# Editing a minibinder against the thioesterase YbgC

The binder in this run covered a patch of YbgC, an acyl-CoA thioester hydrolase from Rhodobacterales, where a loop, the start of a helix and an exposed strand come together.

The target, possibly one domain of the full protein: MTHEFPVRVYYEDTDLAGIVYYANYLKFIERGRSEWVRACGIDQMELRARHDIVFAVRRVEADYLRPALFGDDLTVTTGLSALGGARIELDQAVLRGPELLFQARVTLVCLTARGQATRTPAEIRALLSPG

The starting design, a 94-residue minibinder: GKESKEEILARGFAFLKELEKEGEIPKSLANMLAHQLILAAYDSAEEIQKVAKKNGLPVIIFDLAEFEESDKKFESNPKYKERFEKLLLELKNA

Co-folded model of the target and the binder:
């Protein structure tokens, strides 16, 4: 099931050419991931408190396809593409209506407070991938 | 005369390549900034993809921690940022 999160582009998001800065797409999809995790029923503060883990982004593979402009109404999409032991793979995209502007494969990892990779707890795995 | 979009892009790519060679930015950031220049020059997905492929600019792969460090360094150098932003404006106006 693909999660959708709306974003409006403001002047602060754009460069002198009037297009969104490359780094701001990463901020847009980060907000989308945060809302996707919440929609799965996962409280990240409780995850840390009960399991001593956090989700961290390990890797991003990004493809910049078309520019987003000031005033655009964008949709960030997030979907689970794979779930391993410690790794969570997501497909994310930024769209303007039907137009794909940006897409990414994002690798999350579950880390302990000490920064060690650890297996995603069973109850969390069930929430990320029901079935 | 007036430079074409292709000539401005070539100057921009040369600037980014020099920063990469000097260790001022990693290859991943250089590639990302190069995509930003292409996005400023064109608005057709077909042309953007064609130009990126012709110039050997693949899907950008990066470690988020390395990216954040290098982006902060690049953004903190006003000379580099000013030169890059000027290129973006020239491409928009070409």
């Amino acid at each position: 099931m693909t999660h959708e999160f709306p974003v409006r582009v403001y002047y602060e998001d754009t460069d002198l050419a009037g297009i969104v800065y490359y780094a701001n797409y990463l901020k847009f999809i980060e907000r989308g991931r945060s809302e996707w995790v919440r929609a799965c029923g996962i409280d990240q503060m409780e995850l840390r408190a009960r399991h001593d883990i956090v989700f961290a982004v390990r890797r991003v593979e990004a493809d910049y396809l078309r520019p987003a402009l000031f005033g655009d109404d964008l949709t960030v999409t997030t979907g689970l593409s794979a779930l391993g032991g410690a790794r969570i793979e997501l497909d994310q995209a930024v769209l303007r209506g039907p137009e794909l502007l940006f897409q990414a494969r994002v690798t999350l990892v579950c880390l302990t407070a000490r920064g060690q990779a650890t297996r995603t707890p069973a109850e969390i795995r069930a929430l990320l991938s029901p079935g | 005369g007036k430079e074409s979009k292709e000539e401005i892009l070539a100057r921009g790519f040369a600037f980014l390549k020099e920063l990469e060679k000097e260790g001022e930015i990693p290859k991943s950031l250089a590639n990302m900034l190069a995509h930003q220049l292409i996005l400023a020059a064109y608005d057709s997905a077909e042309e953007i993809q064609k130009v990126a492929k012709k110039n050997g600019l693949p899907v950008i792969i990066f470690d988020l921690a390395e990216f954040e460090e290098s982006d902060k360094k690049f953004e903190s150098n006003p000379k580099y940022k000013e030169r890059f932003e000027k290129l973006l404006l020239e491409l928009k106006n070409a």

On the target, the loop from Asp15 to Tyr21 led into a helix bearing Tyr22 and Leu26. Alongside ran the strand from Val57 to Tyr64, followed by a loop through Leu65, Arg66 and Pro67. The binder paired a short strand with the target's and arranged helices over the rest.

All structures and outcomes here were computed, not measured. Each variant was made from, and compared with, the best design up to that point, called the reference.

1. Gln36Phe/Leu64Asp, in the binder's second and fourth helices, greatly reduced predicted binding. Gln36 had hydrogen-bonded to target Asp15 and the backbone of Val20 and Tyr22, while binder Leu64 had rested against target Val57. The variant could not be placed reliably. Phenylalanine cannot make those bonds, and aspartate is a poor partner for valine, so either edit could have been responsible.

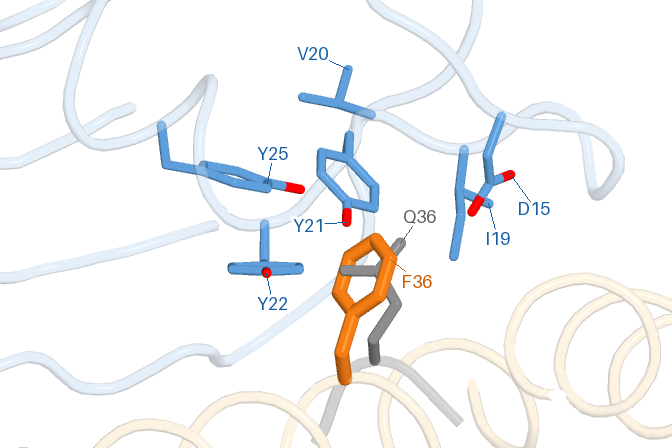
Gln36Phe near target Asp15, Val20, Tyr21 and Tyr22, with the old side chain in gray, the new one in orange and target residues in blue. Throughout, dashed lines are the polar contacts of just the one model drawn; a bond that most other predictions lack is treated as absent in the text.

2. Leu89Lys, in the fifth helix, made a far poorer predicted binder. The leucine had only grazed target Leu16, yet the model found no dependable arrangement for the lysine variant. So light a contact hardly explains the loss, though a charge may have been unwelcome beside that nonpolar residue or within the binder's own fold.

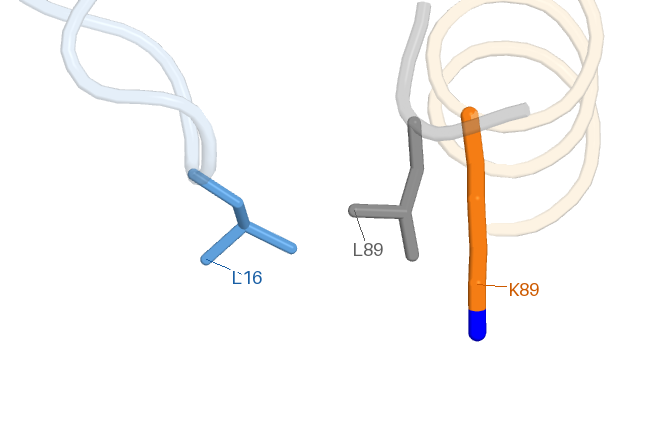
Leu89Lys beside target Leu16.

3. Asn31Ser, in the second helix, left predicted binding about the same. Neither side chain made a lasting contact with the target. Elsewhere, binder Met32 lost touch with target Tyr64 and binder Glu85 lost its hydrogen bond to target Tyr21, at no evident cost. The starting design remained the reference.

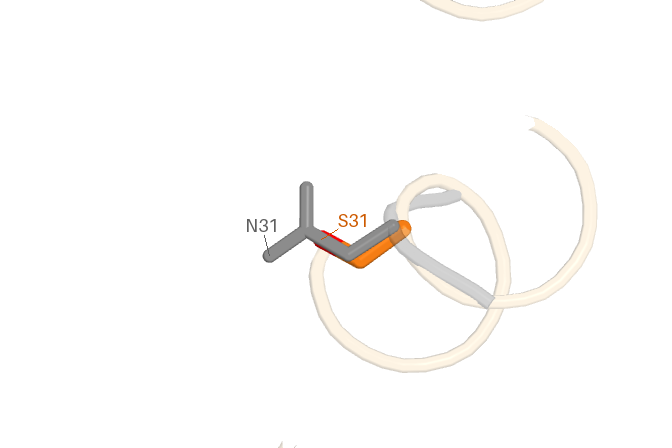
Asn31Ser, with no target residue close enough to draw.

4. With Leu29Val, also in the second helix, computed binding went down. The leucine had been one of several binder side chains around target Tyr22, and the variant's position on the target was uncertain. Valine is shorter and less suited to a helix, so it may have left a gap beside the ring.

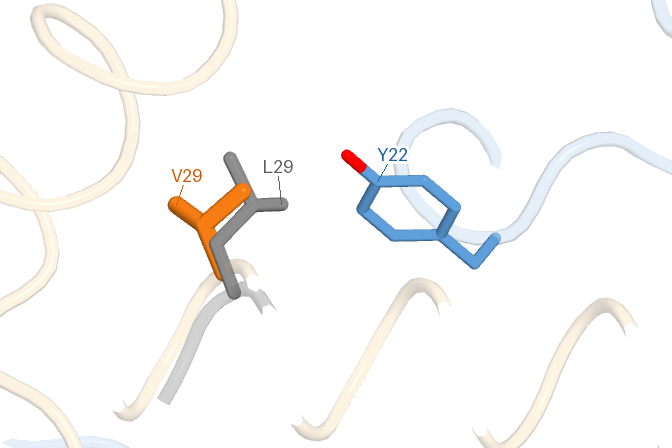
Leu29Val beside target Tyr22.

5. Phe62Tyr, on the binder's strand, gave weaker predicted binding. The tyrosine kept the phenylalanine's contacts with target Leu26 and Val60, including the backbone pairing with Val60, and added a hydrogen bond to target Tyr64. Target Tyr21 also swapped hydrogen-bond partners, from binder Glu85 to Glu75. Burying a hydroxyl in this greasy spot may have cost more than the new bond repaid.

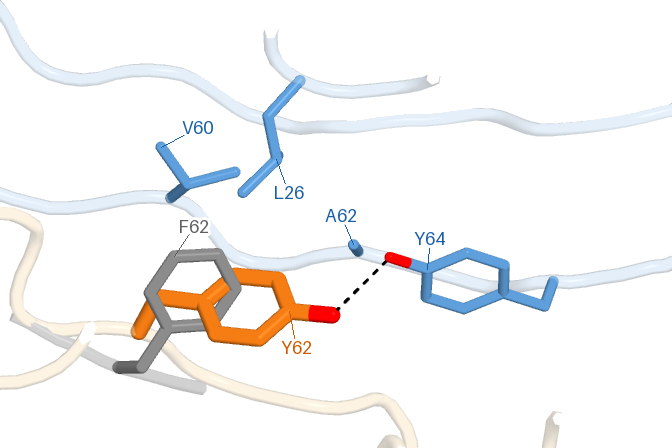
Phe62Tyr among target Leu26, Val60, Ala62 and Tyr64.

6. Phe67Tyr/Leu89Glu, in the fourth and fifth helices, was much less likely to bind, by the model. Binder Phe67 had lain against target Tyr22 and Leu26, and binder Leu89 had brushed target Leu16. No trustworthy complex emerged. A charge at position 89 had already fared badly, which made the glutamate a suspect, but this variant alone could not separate the edits.

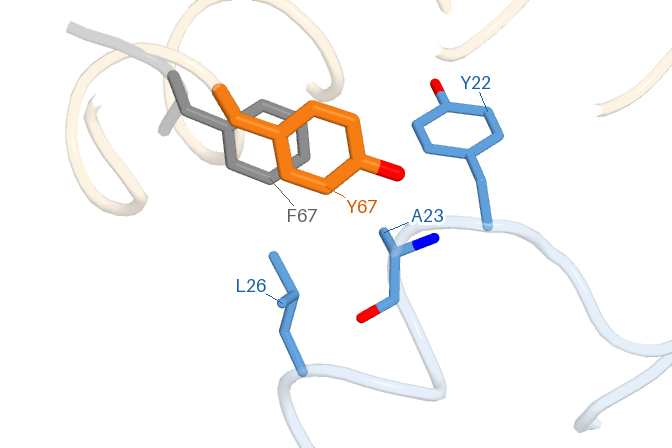
Phe67Tyr near target Tyr22, Ala23 and Leu26, with the variant laid onto the earlier design's pose.

7. Gln49Asn, in the third helix, weakened predicted binding sharply. The glutamine had leaned on target Leu65, and the variant did not settle into a reliable position. Asparagine keeps the amide but is a carbon shorter and a poorer helix former, so lost reach or a less stable helix could account for this.

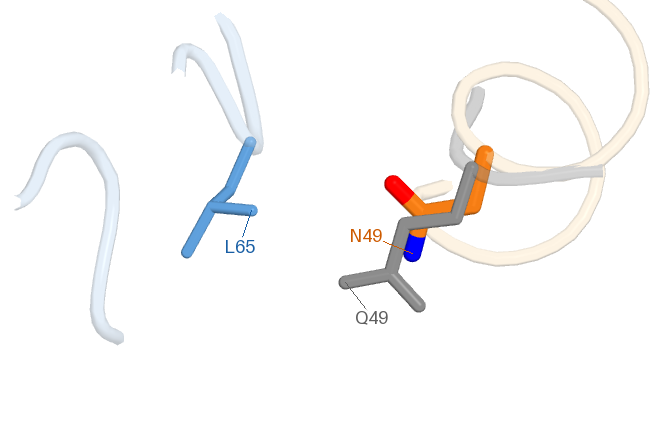
Gln49Asn beside target Leu65.

8. Gln36Leu, back in the second helix, sent computed binding far down. Leucine is close to glutamine in size, but its side chain cannot hydrogen-bond to target Asp15 or the backbone of Val20 and Tyr22. The model could not dock the variant with confidence. Because this edit came alone, it suggested that the site needed polar partners as well as bulk.

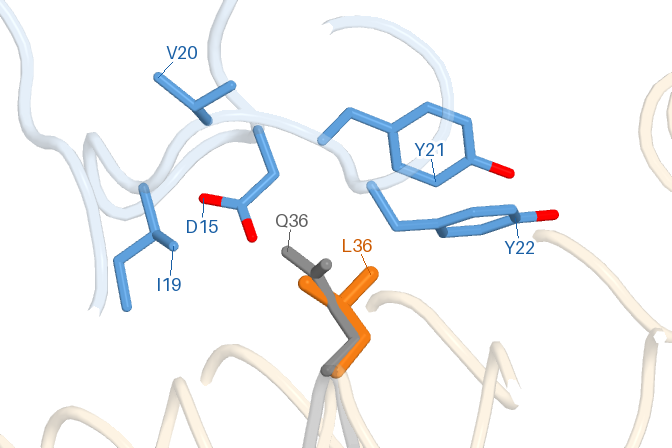
Gln36Leu near target Asp15, Val20, Tyr21 and Tyr22.

9. Val59Pro, in the loop before the binder's strand, improved predicted binding and became the reference. Valine had skimmed target Glu61, Ala62 and Asp63, and proline skimmed just the latter pair. Binder Glu75 replaced Glu85 in bonding to target Tyr21, but that had also happened in the poorer Phe62Tyr. The contacts explain little here; proline may have stiffened the loop and readied the strand for pairing.

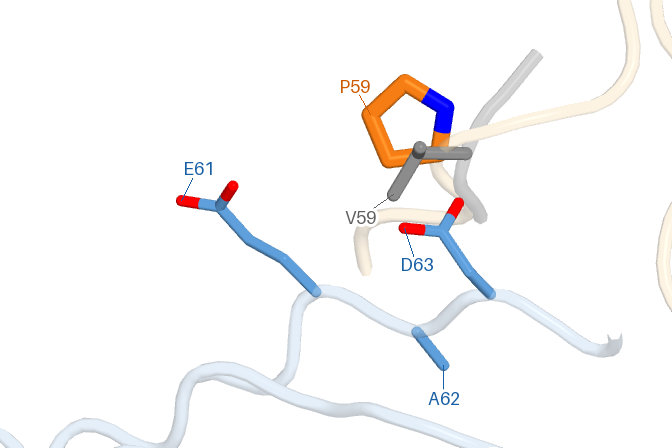
Val59Pro near target Glu61, Ala62 and Asp63.

10. Asp71Leu, in the fourth helix, was a poorer predicted binder. The aspartate had both touched and hydrogen-bonded to target Tyr22, whereas leucine only brushed Tyr22 and Ala23. Other contacts shifted: the binder gained some with target Leu65 and Pro67 and lost some with Leu16, Ala23 and Tyr64. Tyr22 appeared to benefit from a polar partner among its nonpolar neighbours.

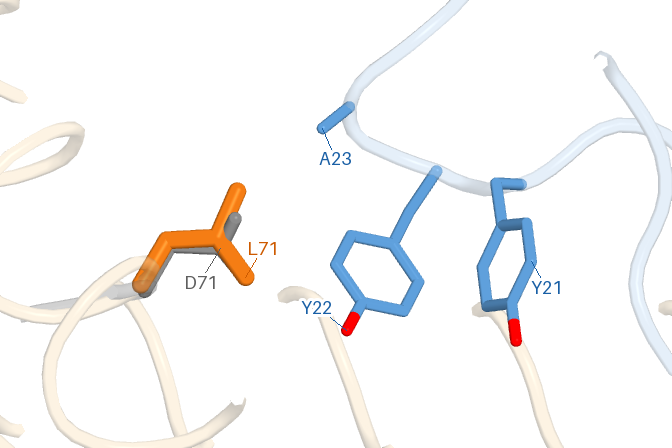
Asp71Leu near target Tyr21, Tyr22 and Ala23.

11. Leu33Ile, in the second helix, made predicted binding much stronger and was carried forward. Both side chains sat against target Tyr22, and the only added contact was between binder Leu88 and target Ala17. That does not account for so large a gain. Isoleucine branches closer to the backbone and may simply have fitted better between the tyrosine and the binder's core.

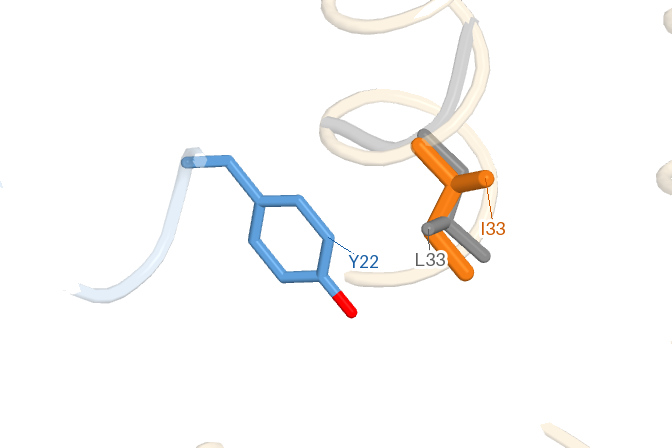
Leu33Ile beside target Tyr22.

12. Ile48Trp/Pro59His, in the third helix and the loop before the strand, produced a large drop in computed binding. Isoleucine had lightly touched target residues 64 to 67, and tryptophan pressed against Arg66 and Pro67. Histidine kept the contact that proline now made with target Glu61 and added hydrogen bonds to Glu61 and Asp63. However, binder Leu39 lost target Tyr64 and Arg66, and binder Asp43 lost its backbone bond to Arg66. The bulky ring may have displaced these neighbours, or the loop may have missed its proline.

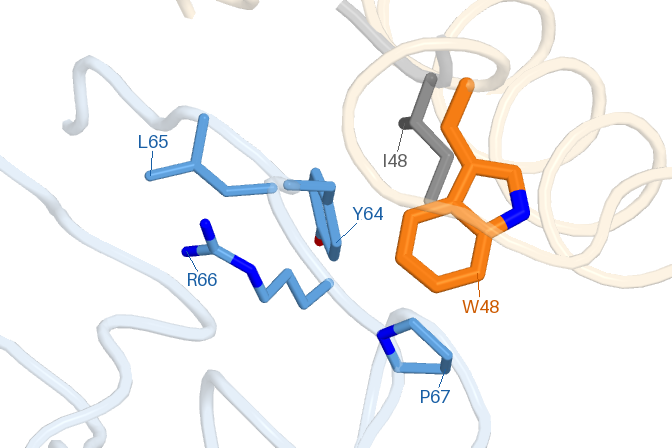
Ile48Trp near target Tyr64, Leu65, Arg66 and Pro67.

13. After Ile48Val, predicted binding was essentially unchanged. The smaller side chain still grazed target Tyr64 and Leu65 but no longer reached Arg66 or Pro67. Those faint contacts seemed dispensable, and the reference kept its isoleucine.

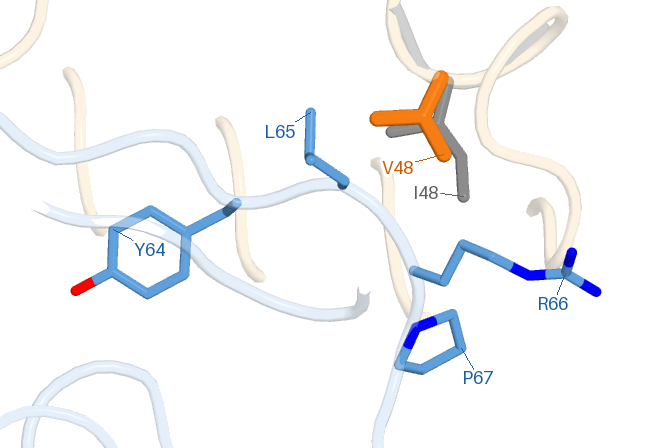
Ile48Val near target Tyr64, Leu65, Arg66 and Pro67.

14. Leu64Tyr, in the binder's fourth helix, was about as likely to bind as the reference, by the model. The tyrosine maintained the leucine's contact with target Val57, and its backbone formed a hydrogen bond with that of target Arg58. There was apparently room for a ring here but no clear reward, and the edit was not kept.

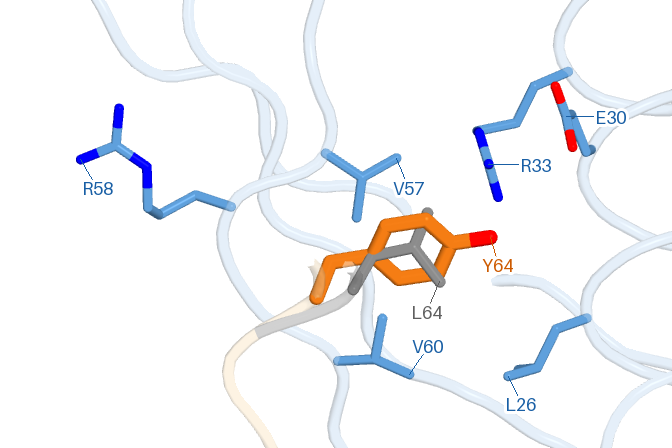
Leu64Tyr near target Leu26, Val57, Arg58 and Val60.

15. Gln36Arg greatly reduced predicted binding. Arginine might in principle pair with target Asp15, but the variant had no reliable binding geometry. Its side chain is longer and only donates hydrogen bonds, whereas glutamine's amide also accepts them. Together with the leucine result, this suggested that the site beside target Val20 and Tyr22 needed both the size and the bonding pattern of glutamine.

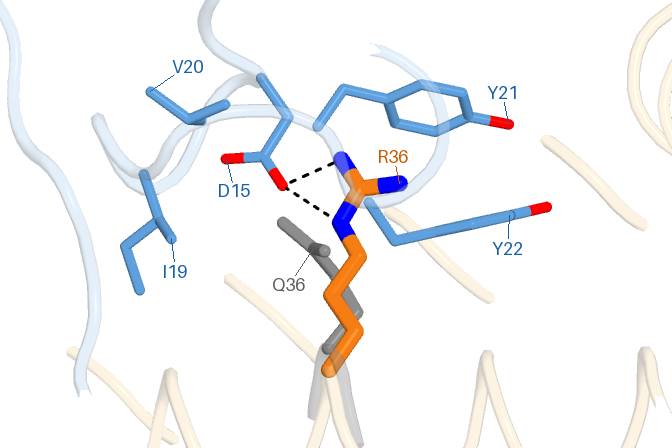
Gln36Arg near target Asp15, Val20, Tyr21 and Tyr22.

16. Leu88Gln, in the fifth helix, was a much poorer predicted binder. Leucine had nestled against target Asp15 and Ala17. Glutamine traded those contacts for a hydrogen bond to Asp15, and binder Lys92 gained one to the backbone of Ala17. Nonpolar cover over this loop was apparently worth more than the added bonds, which would have to compete with water.

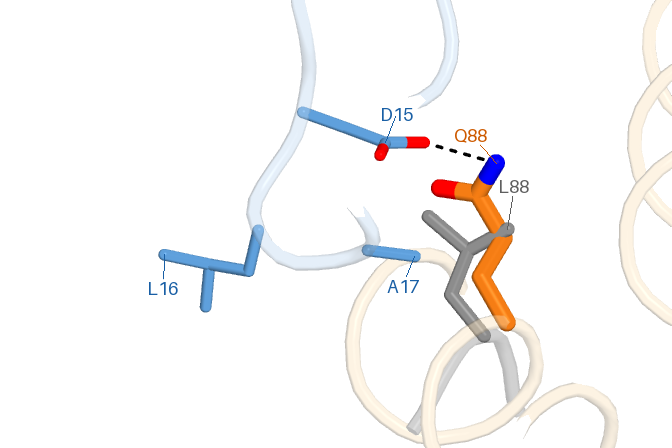
Leu88Gln near target Asp15, Leu16 and Ala17.

17. With Leu39Phe/Glu75Met, in the second and fourth helices, computed binding went up, and the variant became the reference. Phenylalanine retained the leucine's contacts with target Tyr64, Arg66 and Pro67 and also reached Ile19 and Leu65, spanning both target loops. Methionine lay against target Tyr21 in place of the glutamate's hydrogen bond, while binder Leu88 lost contact with target Ala17. Both edits plausibly buried more nonpolar surface, but neither was tried alone.

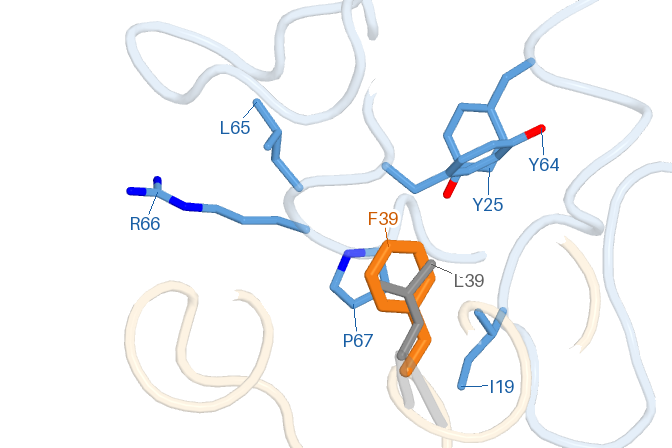
Leu39Phe among target Ile19, Tyr64, Leu65, Arg66 and Pro67.

18. Phe67Tyr, this time by itself, left computed binding roughly level and was not kept. The ring still met target Ala23 and Leu26 but lost Tyr22, and binder Met75 slipped away from target Tyr21. This tolerance pointed toward Leu89Glu as the damaging edit in variant 6, although the reference had changed in between.

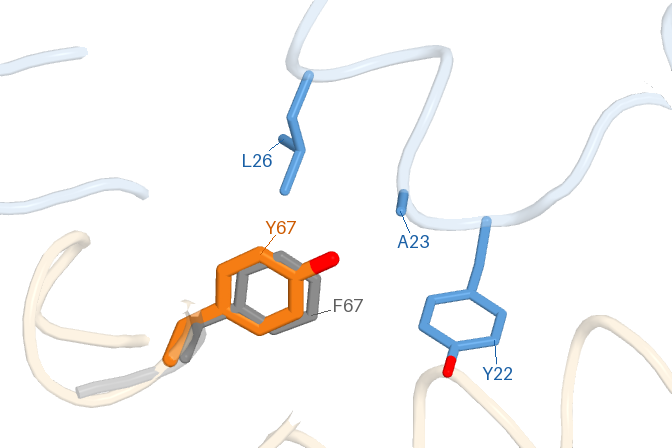
Phe67Tyr near target Tyr22, Ala23 and Leu26.

The best design overall was variant 17, carrying Leu33Ile/Leu39Phe/Val59Pro/Glu75Met. It was a far better predicted binder than the start, with a confidently modelled interface.

Its sequence: GKESKEEILARGFAFLKELEKEGEIPKSLANMIAHQLIFAAYDSAEEIQKVAKKNGLPPIIFDLAEFEESDKKFMSNPKYKERFEKLLLELKNA

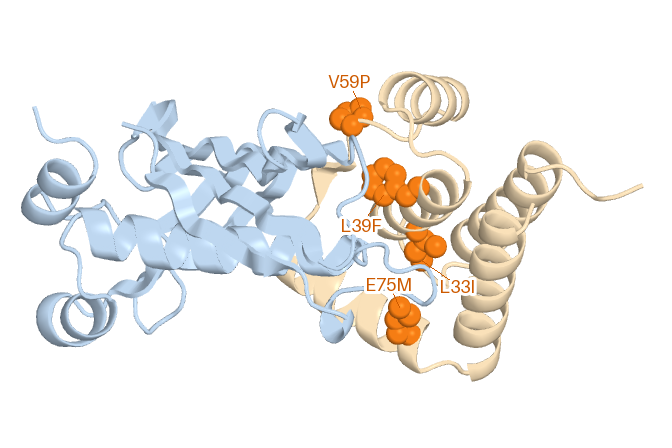
The final complex, with the target in pale blue, the binder in pale orange and the side chains that differ from the start as orange spheres.

## What this target wants from a binder

The predictions favor a snug, mostly nonpolar collar around target Tyr22, formed by binder Leu29, Met32, Ile33, Phe67 and Phe84, with isoleucine clearly preferred to leucine at 33. They also favor specific polar partners there: binder Gln36 for target Asp15 and the backbone of Val20 and Tyr22, and binder Asp71 for Tyr22 itself.

Along the target's strand, the modelled interface relied on backbone pairing from binder Ile60 and Phe62, with proline favored just before them and phenylalanine over tyrosine at 62. Binder Gln49 suited target Leu65, and binder Leu88 and Leu89 suited the loop from target Asp15 to Ala17. Phenylalanine at binder position 39 and methionine at 75 were favored as a pair. Binder positions 31, 48, 64 and 67 each tolerated a substitution.

The predictions argue against replacing binder Gln36 or making position 71 nonpolar, shortening the side chains at 29 or 49, and putting a polar residue at 88 or a charge at 89. They also caution against judging an edit by its hydrogen bonds, since several variants gained them and still had weaker predicted binding.